Substitutions in an antibody Fv against a Streptomyces carrier domain-containing protein

A helical glutamine, set between a hydrophobic patch and a pair of glutamates, marked the site on the target, a carrier domain-containing protein from Streptomyces. Every structure and outcome here was computed from models of the complex, and none was measured.

Target: MDAEREARIAEVAVKARPLWAEHRDSGVLQEFLKEIGCDSVDAVMVTRQVVKCSLGEAQEMFLTAPCRATELAAHNALMDALERSQGAT

Starting Fv: VH: DVQLVESGGGLVQPGGSRKLSCAASGFKFSDYEMHWVRQAPEKGLEWVAYIDDDGSNKYYADTVKGRFTISRDNPKNTLFLQMTSLRSEDTAMYYCARNRFIEGMLLNITDVWGAGTTVTVSS VL: DIQLTQSPASLAVSLGQRVTISCRASESRNRNIRDVVQWYQQKPGQPPKLLIYATSILESGVPARFSGSGSGTDFSLNIHPVEEDDIAMYFCQQIYGIRLTFGGGTKLEIK

Computed backbone of the complex, before any changes:
Amino acid sequence: MDAEREARIAEVAVKARPLWAEHRDSGVLQEFLKEIGCDSVDAVMVTRQVVKCSLGEAQEMFLTAPCRATELAAHNALMDALERSQGAT
Amino acid sequence: DVQLVESGGGLVQPGGSRKLSCAASGFKFSDYEMHWVRQAPEKGLEWVAYIDDDGSNKYYADTVKGRFTISRDNPKNTLFLQMTSLRSEDTAMYYCARNRFIEGMLLNITDVWGAGTTVTVSS
Amino acid sequence: DIQLTQSPASLAVSLGQRVTISCRASESRNRNIRDVVQWYQQKPGQPPKLLIYATSILESGVPARFSGSGSGTDFSLNIHPVEEDDIAMYFCQQIYGIRLTFGGGTKLEIK
Repeated sequence: MDAEREARIAEVAVKARPLWAEHRDSGVLQEFLKEIGCDSVDAVMVTRQVVKCSLGEAQEMFLTAPCRATELAAHNALMDALERSQGAT
Repeated sequence: DVQLVESGGGLVQPGGSRKLSCAASGFKFSDYEMHWVRQAPEKGLEWVAYIDDDGSNKYYADTVKGRFTISRDNPKNTLFLQMTSLRSEDTAMYYCARNRFIEGMLLNITDVWGAGTTVTVSS
Repeated sequence: DIQLTQSPASLAVSLGQRVTISCRASESRNRNIRDVVQWYQQKPGQPPKLLIYATSILESGVPARFSGSGSGTDFSLNIHPVEEDDIAMYFCQQIYGIRLTFGGGTKLEIK
């Protein structure tokens, strides 16, 4: 992870940490991250730092948040497409 | 080349203690989650412990909880497993392993393993 | 907790034959998120080596005679044609939250 992304994630984490401390709610956290324009990778990385969980847990929190339904559908479609590509060739 | 090298194994008495080390090279160690995984003789793989990139978050398998402590020294690129109250069922090859996050898939995988170090708890 | 059940536990085949190893998860991690599996090869006296990740994607340097497929809770590793270098244990694996979960392993031998 390059230094610019690392710095951006740290900056967003500072803003997100009070929300997590107050609410302890994945939905609230993910709505905030979406509202400020975090892409999927940044949102997962910030979630990991703020919640202090594994990357796998952060990925699950991100993908299952109600506000991220579009990203979940895209994720599942990508996994399906990758398997079809390997099988077809 | 990405490399993980375990050390510190050996023969130990039941109830004894041992500290394993895992030296990392070829990558920015401080960016990666790490695991210890063990394999008893002629057996499968059993997850032992997890530590996040900065060492603030640690988890253990129920079989070792309270007896084993995972830790890391990021400036020295080294992962540790402190084992205490060792039992015969802890006899195994111990591997350290690295997780790699694949951004395009939002997927965390275990991609690199060390060669392992053997801990034998004498009966 | 999720368990991964591999079958068969062992098999012996002739060079050039096709091998299929099954891995079945006891449950899905989250019904809405597509589950995937990793496959590892462990040659005698060596650590596990990643072969396939995300169910079907070959790790760099892995021969094309290895392939993976599956969805839901049922996954498979295919080897065709089998070569002598393929004598090994094979493990499927998932990451569930923090934990690494492994199948029981499949020992492949050549007749």

Numbering ran sequentially along each chain. Binder residues carry VH or VL, and unprefixed residues belong to the target. At the start, CDR-H3 lay against V41, V44, M45 and L55 and reached the glutamine, Q59, while CDR-L1 extended from E60 to E83. Each mutant was compared with its parent, the best design up to that point.

Mutant 1. VL G97→L replaced a CDR-L3 glycine that only grazed S54, G56 and E57. Given this substitution, the Fv was predicted to bind better, and it became the parent. The leucine rested against E57 and E60, probably covering the aliphatic stems of these glutamates as glycine could not. Elsewhere, VH E103 gained a salt bridge to R5.

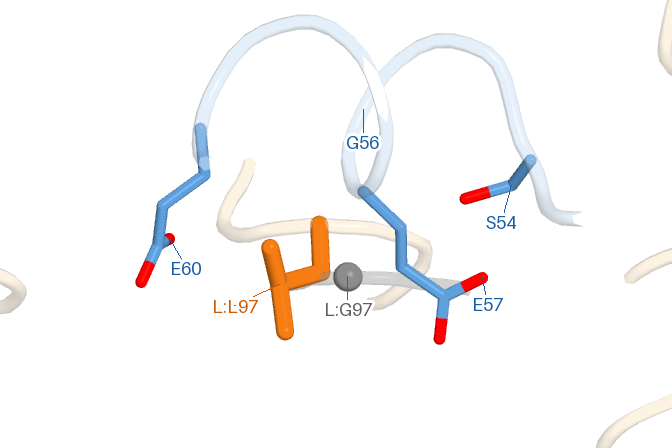
VL G97→L beside S54, G56, E57 and E60, with the old residue gray, the new one orange and target residues blue. The close-ups each come from a single predicted structure, whose polar contacts are dashed; the discussion ignores those that don't recur across predictions.

Mutant 2. VL L97→A shortened the side chain lying on E57 and E60. Its predicted affinity came out behind the parent's, so leucine stayed. Alanine made only glancing contact with E60, which suggested that this position needed enough length to reach both glutamates.

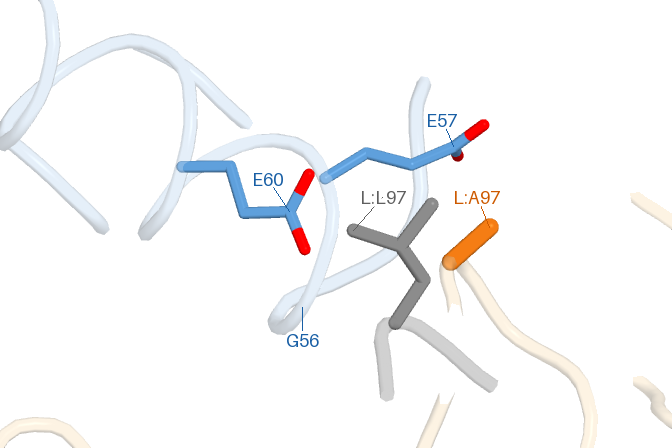
VL L97→A beside G56, E57 and E60.

Mutant 3. VH Y50→N/VL R34→Y/VL D35→N altered CDR-H2 and CDR-L1. The tyrosine had leaned on S54, and the aspartate had brushed E83. The arginine had lain along N76, M79 and D80, with a salt bridge to D80 and a hydrogen bond from its backbone to N76. Modelled affinity declined, and the set was dropped. Neither VH N50 nor VL Y34 held a steady contact, and VL N35 remained marginal. Losing the charge pair was a plausible cost, though the substitutions were not separated.

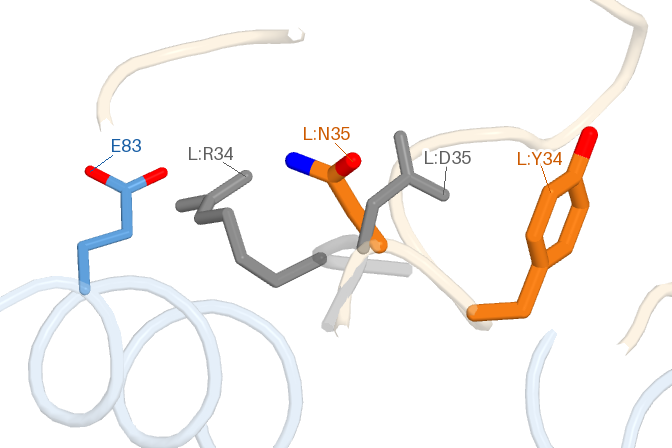
VL R34→Y/VL D35→N near E83, with the parent laid onto the new pose.

Mutant 4. VH F101→W/VL I98→Q changed a CDR-H3 ring seated on M45 and L55 and a CDR-L3 residue that scarcely reached S54. The computed verdict was stabilizing for binding, and both were carried forward. Tryptophan spread across V41, V44, M45, L55 and Q59 and hydrogen-bonded to Q59, while VL Q98 bonded to the backbone of G56. An indole offers a broad nonpolar face and an NH donor, which seemed to suit a hydrophobic patch with a polar rim, but either substitution could have supplied the gain.

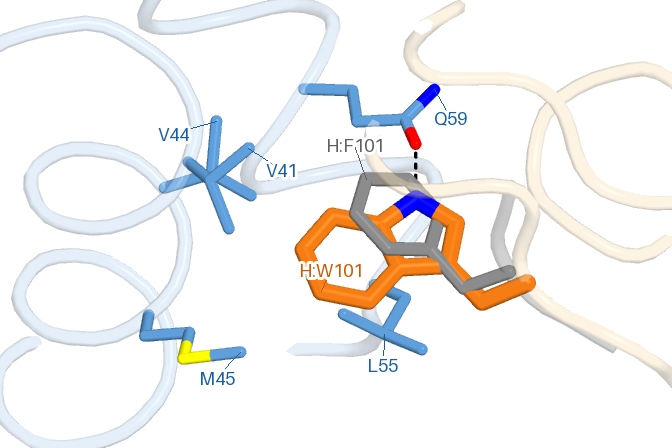
VH F101→W among V41, V44, M45, L55 and Q59.

Mutant 5. VH W101→V/VL R34→W removed the indole from that patch and the arginine from N76, M79 and D80. With these changes the Fv was expected to bind worse, and the parent was kept. The pose shifted: valine merely skimmed L55, and VL W34 lay on G56 with a hydrogen bond to E60. Valine was probably too small for the patch, and tryptophan could not replace the charge facing D80.

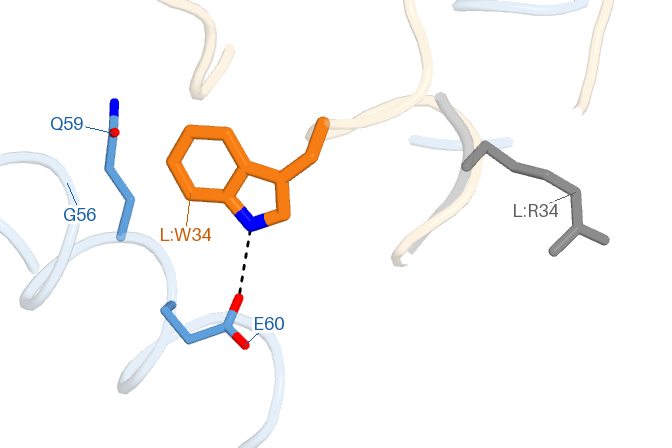
VL R34→W near G56, Q59 and E60, with the parent laid onto the new pose.

Mutant 6. VH N57→H/VL R34→K/VL S56→A exchanged the same arginine, a CDR-H2 asparagine that touched C53 and bonded to the K52 backbone, and a CDR-L2 serine bonded to the L82 backbone. Predicted affinity came out about even, and none was adopted. Lysine kept the arginine's contacts and added a salt bridge to E83. Histidine added S54, and alanine traded the serine's hydrogen bond for contact with E83 and Q86. Losses elsewhere, including the bond from VH E33 to the L55 backbone, may have offset these additions.

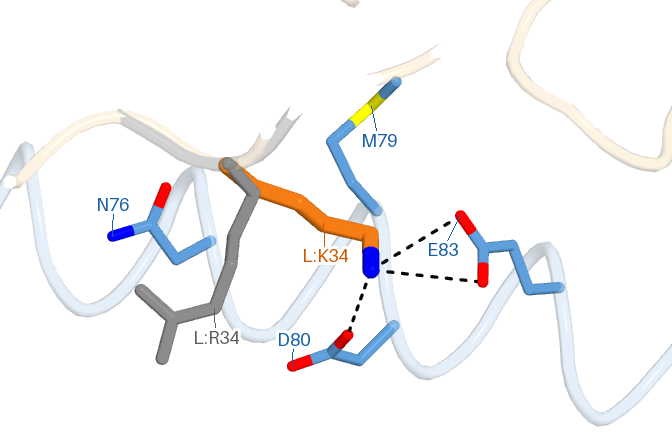
VL R34→K beside N76, M79, D80 and E83.

Mutant 7. VH N57→H alone replaced the asparagine next to K52 and C53. The model showed no real departure from the parent's affinity, and the parent stood. Histidine preserved both the bond to the K52 backbone and the contact with C53, so one hydrogen-bond donor apparently served as well as the other.

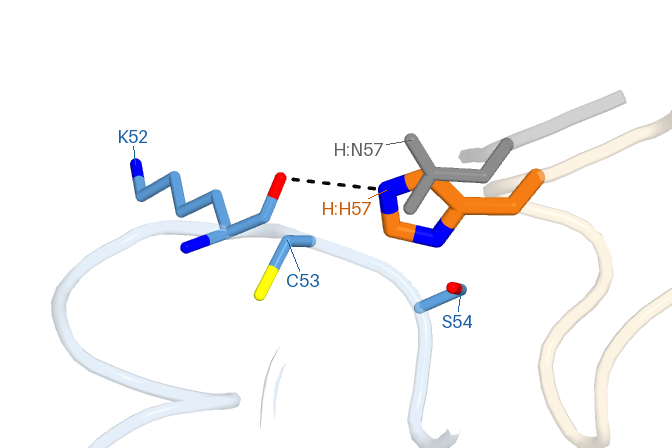
VH N57→H beside K52, C53 and S54.

Mutant 8. VH W101→F/VL L97→Q changed the indole spanning the hydrophobic patch and the leucine on E57 and E60. The pair was computed to be strongly destabilizing for binding and was discarded. Phenylalanine retained M45, L55 and Q59 but lost V41, V44 and the hydrogen bond. Glutamine bonded to E60 without reproducing the leucine's packing. Less buried nonpolar surface at both positions was the likely cost.

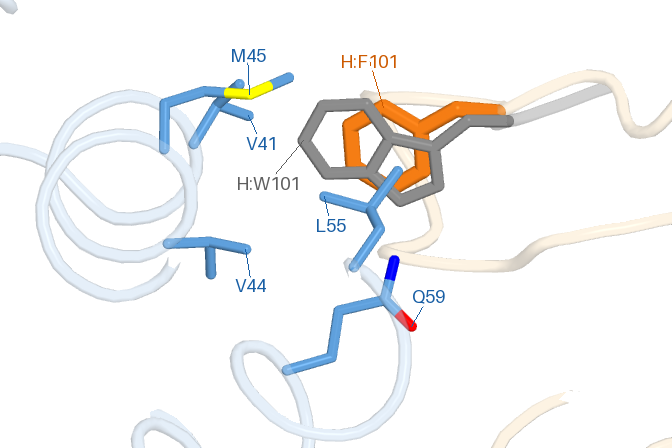
VH W101→F among V41, V44, M45, L55 and Q59.

Mutant 9. VH L106→V/VH N108→Q fell within CDR-H3. The leucine had nestled against Q59, F62 and L63, its backbone bonded to Q59, whereas the asparagine had only brushed L55, G56 and Q59. Given this pair, the Fv was predicted to bind far worse, and the parent remained. No reliable pose emerged, so new contacts could not be read. The shorter, β-branched valine may have unseated the loop, but that was conjecture.

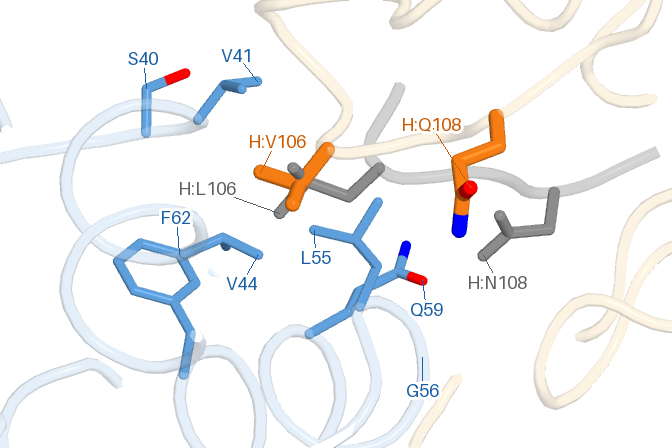
VH L106→V/VH N108→Q with S40, V41, V44, L55, G56, Q59 and F62.

Mutant 10. VL R34→D/VL L97→M replaced the arginine paired with D80 and the leucine over E57 and E60. Modelled affinity came out far behind the parent's, and neither was kept. Methionine still covered both glutamates, but aspartate had no lasting contact. Charge reversal was therefore the likelier cause, since D80 and E83 would repel another carboxylate.

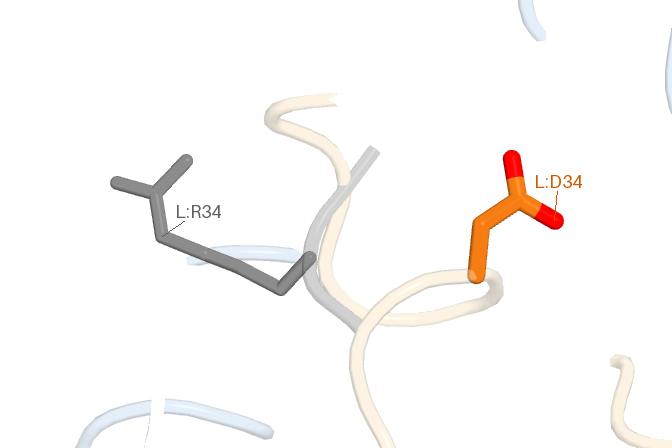
VL R34→D with the parent laid onto the new pose and no target residue near enough to draw.

Mutant 11. VH W101→F/VL L97→F again changed the indole bonded to Q59 and the leucine on the glutamates. The prediction was a decline in affinity, leaving the parent in place. VL F97 maintained contact with E57 and E60, while VH F101 again lacked V41, V44 and the hydrogen bond, which pointed toward the missing indole. The decline was milder than in mutant 8, suggesting that VL position 97 tolerated a nonpolar ring better than an amide.

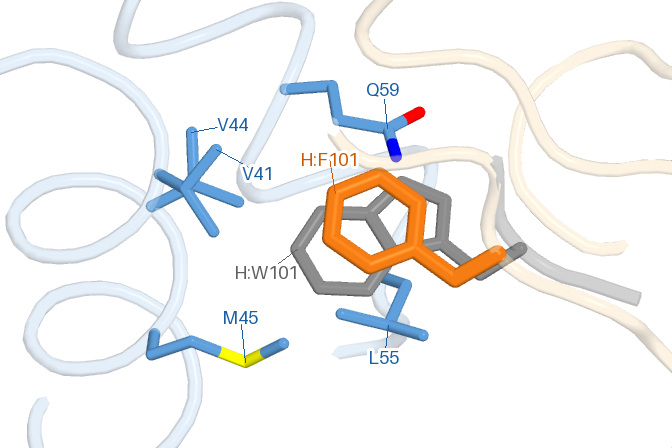
VH W101→F with V41, V44, M45, L55 and Q59.

Mutant 12. VL S56→A removed the hydroxyl bonded to the L82 backbone. The computed verdict was neutral for binding, and serine was retained. Alanine settled against E83 and Q86, so the hydrogen bond was probably either worth little or balanced by the new packing.

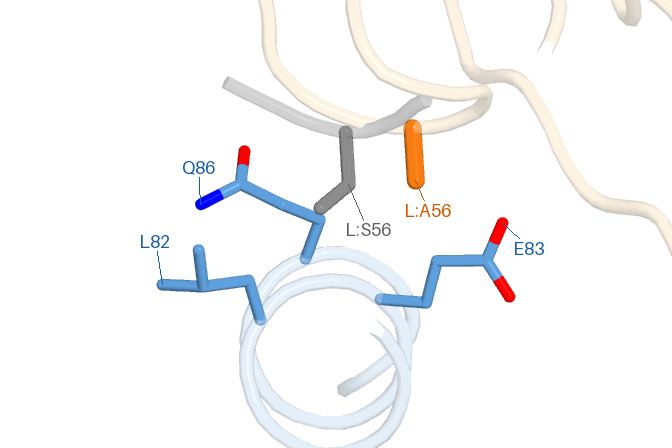
VL S56→A beside L82, E83 and Q86.

Mutant 13. VH N57→Q/VH L107→S/VL I33→Q changed the asparagine at K52 and C53, a CDR-H3 leucine that hardly met Q59, and a CDR-L1 isoleucine resting on L63 and T64. So substituted, the Fv was expected to bind far worse and was set aside. VH Q57 kept the earlier contacts and added S54, VH S107 stayed peripheral, and VL Q33 held L63 but lost T64. A polar group beside L63 may have been unfavorable, or VH L107 may have supported its loop; the contacts did not settle which.

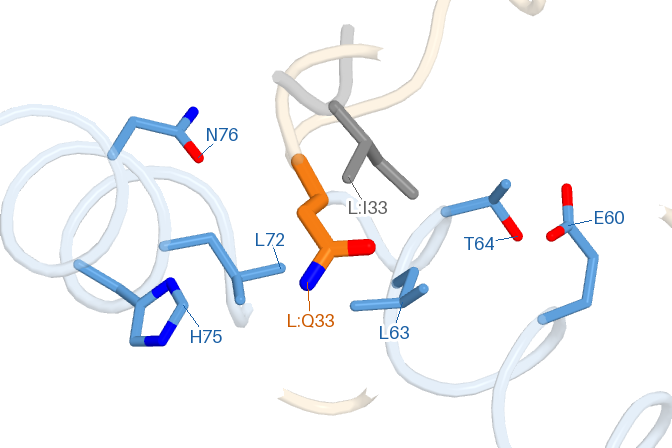
VL I33→Q with E60, L63, T64, L72, H75 and N76.

Mutant 14. VH M105→L/VH N108→Q/VL R34→K replaced a CDR-H3 methionine on L78 and M79, the asparagine loosely near L55, G56 and Q59, and the arginine paired with D80. Predicted affinity came out ahead, and this mutant became the parent. Leucine held L78 and M79, glutamine reached onto L55, and lysine formed salt bridges with both D80 and E83. Lysine had done the same in mutant 6 without a net gain, so the VH substitutions probably contributed. Because VH Q108 was accommodated here, suspicion for mutant 9 fell on VH L106→V.

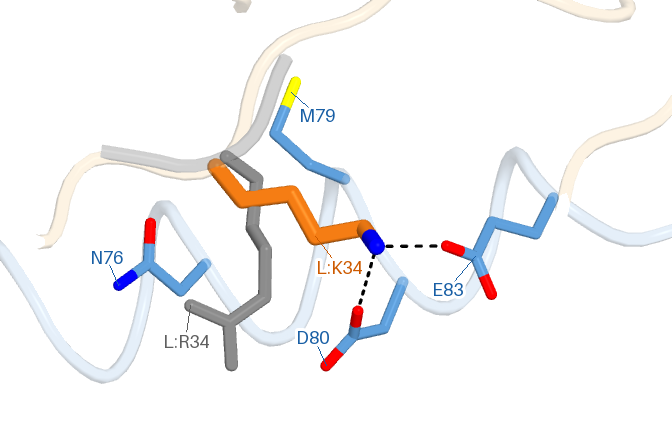
VL R34→K with N76, M79, D80 and E83.

Mutant 15. VH N57→H/VH G104→S/VL V37→A changed the asparagine on C53, a CDR-H3 glycine grazing L78, and a CDR-L1 valine without a steady target contact. Modelled affinity did not depart appreciably from that of the parent, which was kept. Histidine restored a bond to the K52 backbone, while serine and alanine added no contacts. As in mutant 7, histidine appeared to offer no advantage.

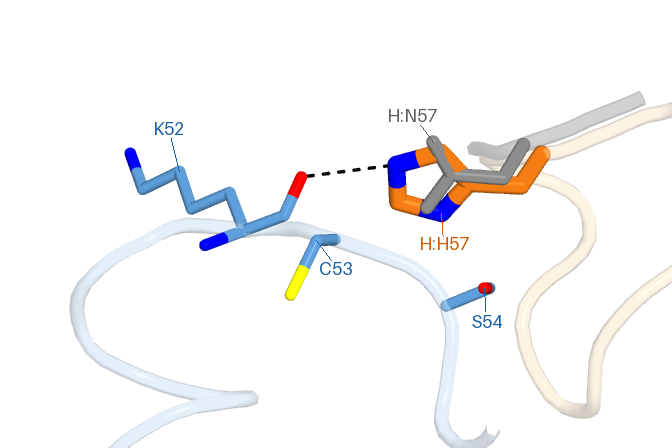
VH N57→H with K52, C53 and S54.

Mutant 16. VH G104→S/VL V37→A/VL I57→V changed the same glycine and valine and shortened a CDR-L2 isoleucine lying on L82. The set was computed to be neutral for binding and was not adopted. VL V57 still reached L82, VH S104 only skimmed L78, and VL A37 stayed unengaged. The lost methyl group at VL position 57 seemed dispensable.

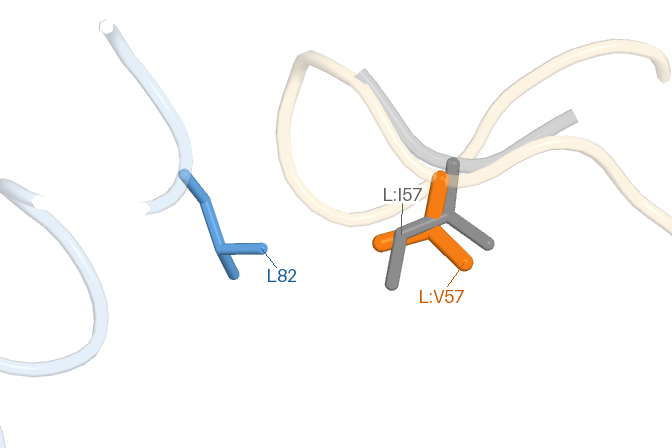
VL I57→V beside L82.

The best design overall was mutant 14, carrying VH F101→W/M105→L/N108→Q and VL R34→K/G97→L/I98→Q. It was predicted to bind far better than the starting Fv, with a confidently modelled interface.

Final Fv: VH: DVQLVESGGGLVQPGGSRKLSCAASGFKFSDYEMHWVRQAPEKGLEWVAYIDDDGSNKYYADTVKGRFTISRDNPKNTLFLQMTSLRSEDTAMYYCARNRWIEGLLLQITDVWGAGTTVTVSS VL: DIQLTQSPASLAVSLGQRVTISCRASESRNRNIKDVVQWYQQKPGQPPKLLIYATSILESGVPARFSGSGSGTDFSLNIHPVEEDDIAMYFCQQIYLQRLTFGGGTKLEIK

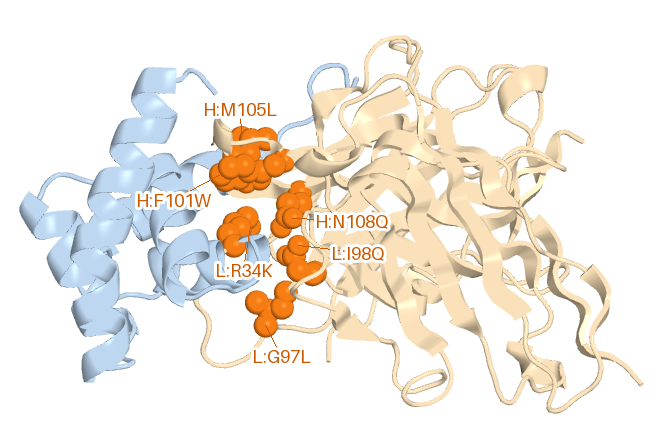
The whole final complex, with the target pale blue, the binder pale orange and side chains that differ from the start as orange spheres.

The predictions favored a largely hydrophobic CDR-H3: tryptophan at VH 101 to cover V41, V44, M45 and L55 and bond to Q59, leucine at VH 106 against Q59 and L63, and a nonpolar residue at VH 105 on L78 and M79. They also favored lysine or arginine at VL 34, facing D80 and E83, and leucine at VL 97 across E57 and E60. That leucine was the only gain traced to a single substitution; the glutamines at VH 108 and VL 98, like the other retained changes, arrived in combinations. VH 57, VH 104, VL 37, VL 56 and VL 57 accepted modest changes without predicted benefit.

The models argued against a very small residue at VL 97. On the evidence of combined substitutions, they also disfavored glutamine there, an acidic or aromatic residue at VL 34, smaller side chains at VH 101 or VH 106, and polar replacements of VL I33 and VH L107 together.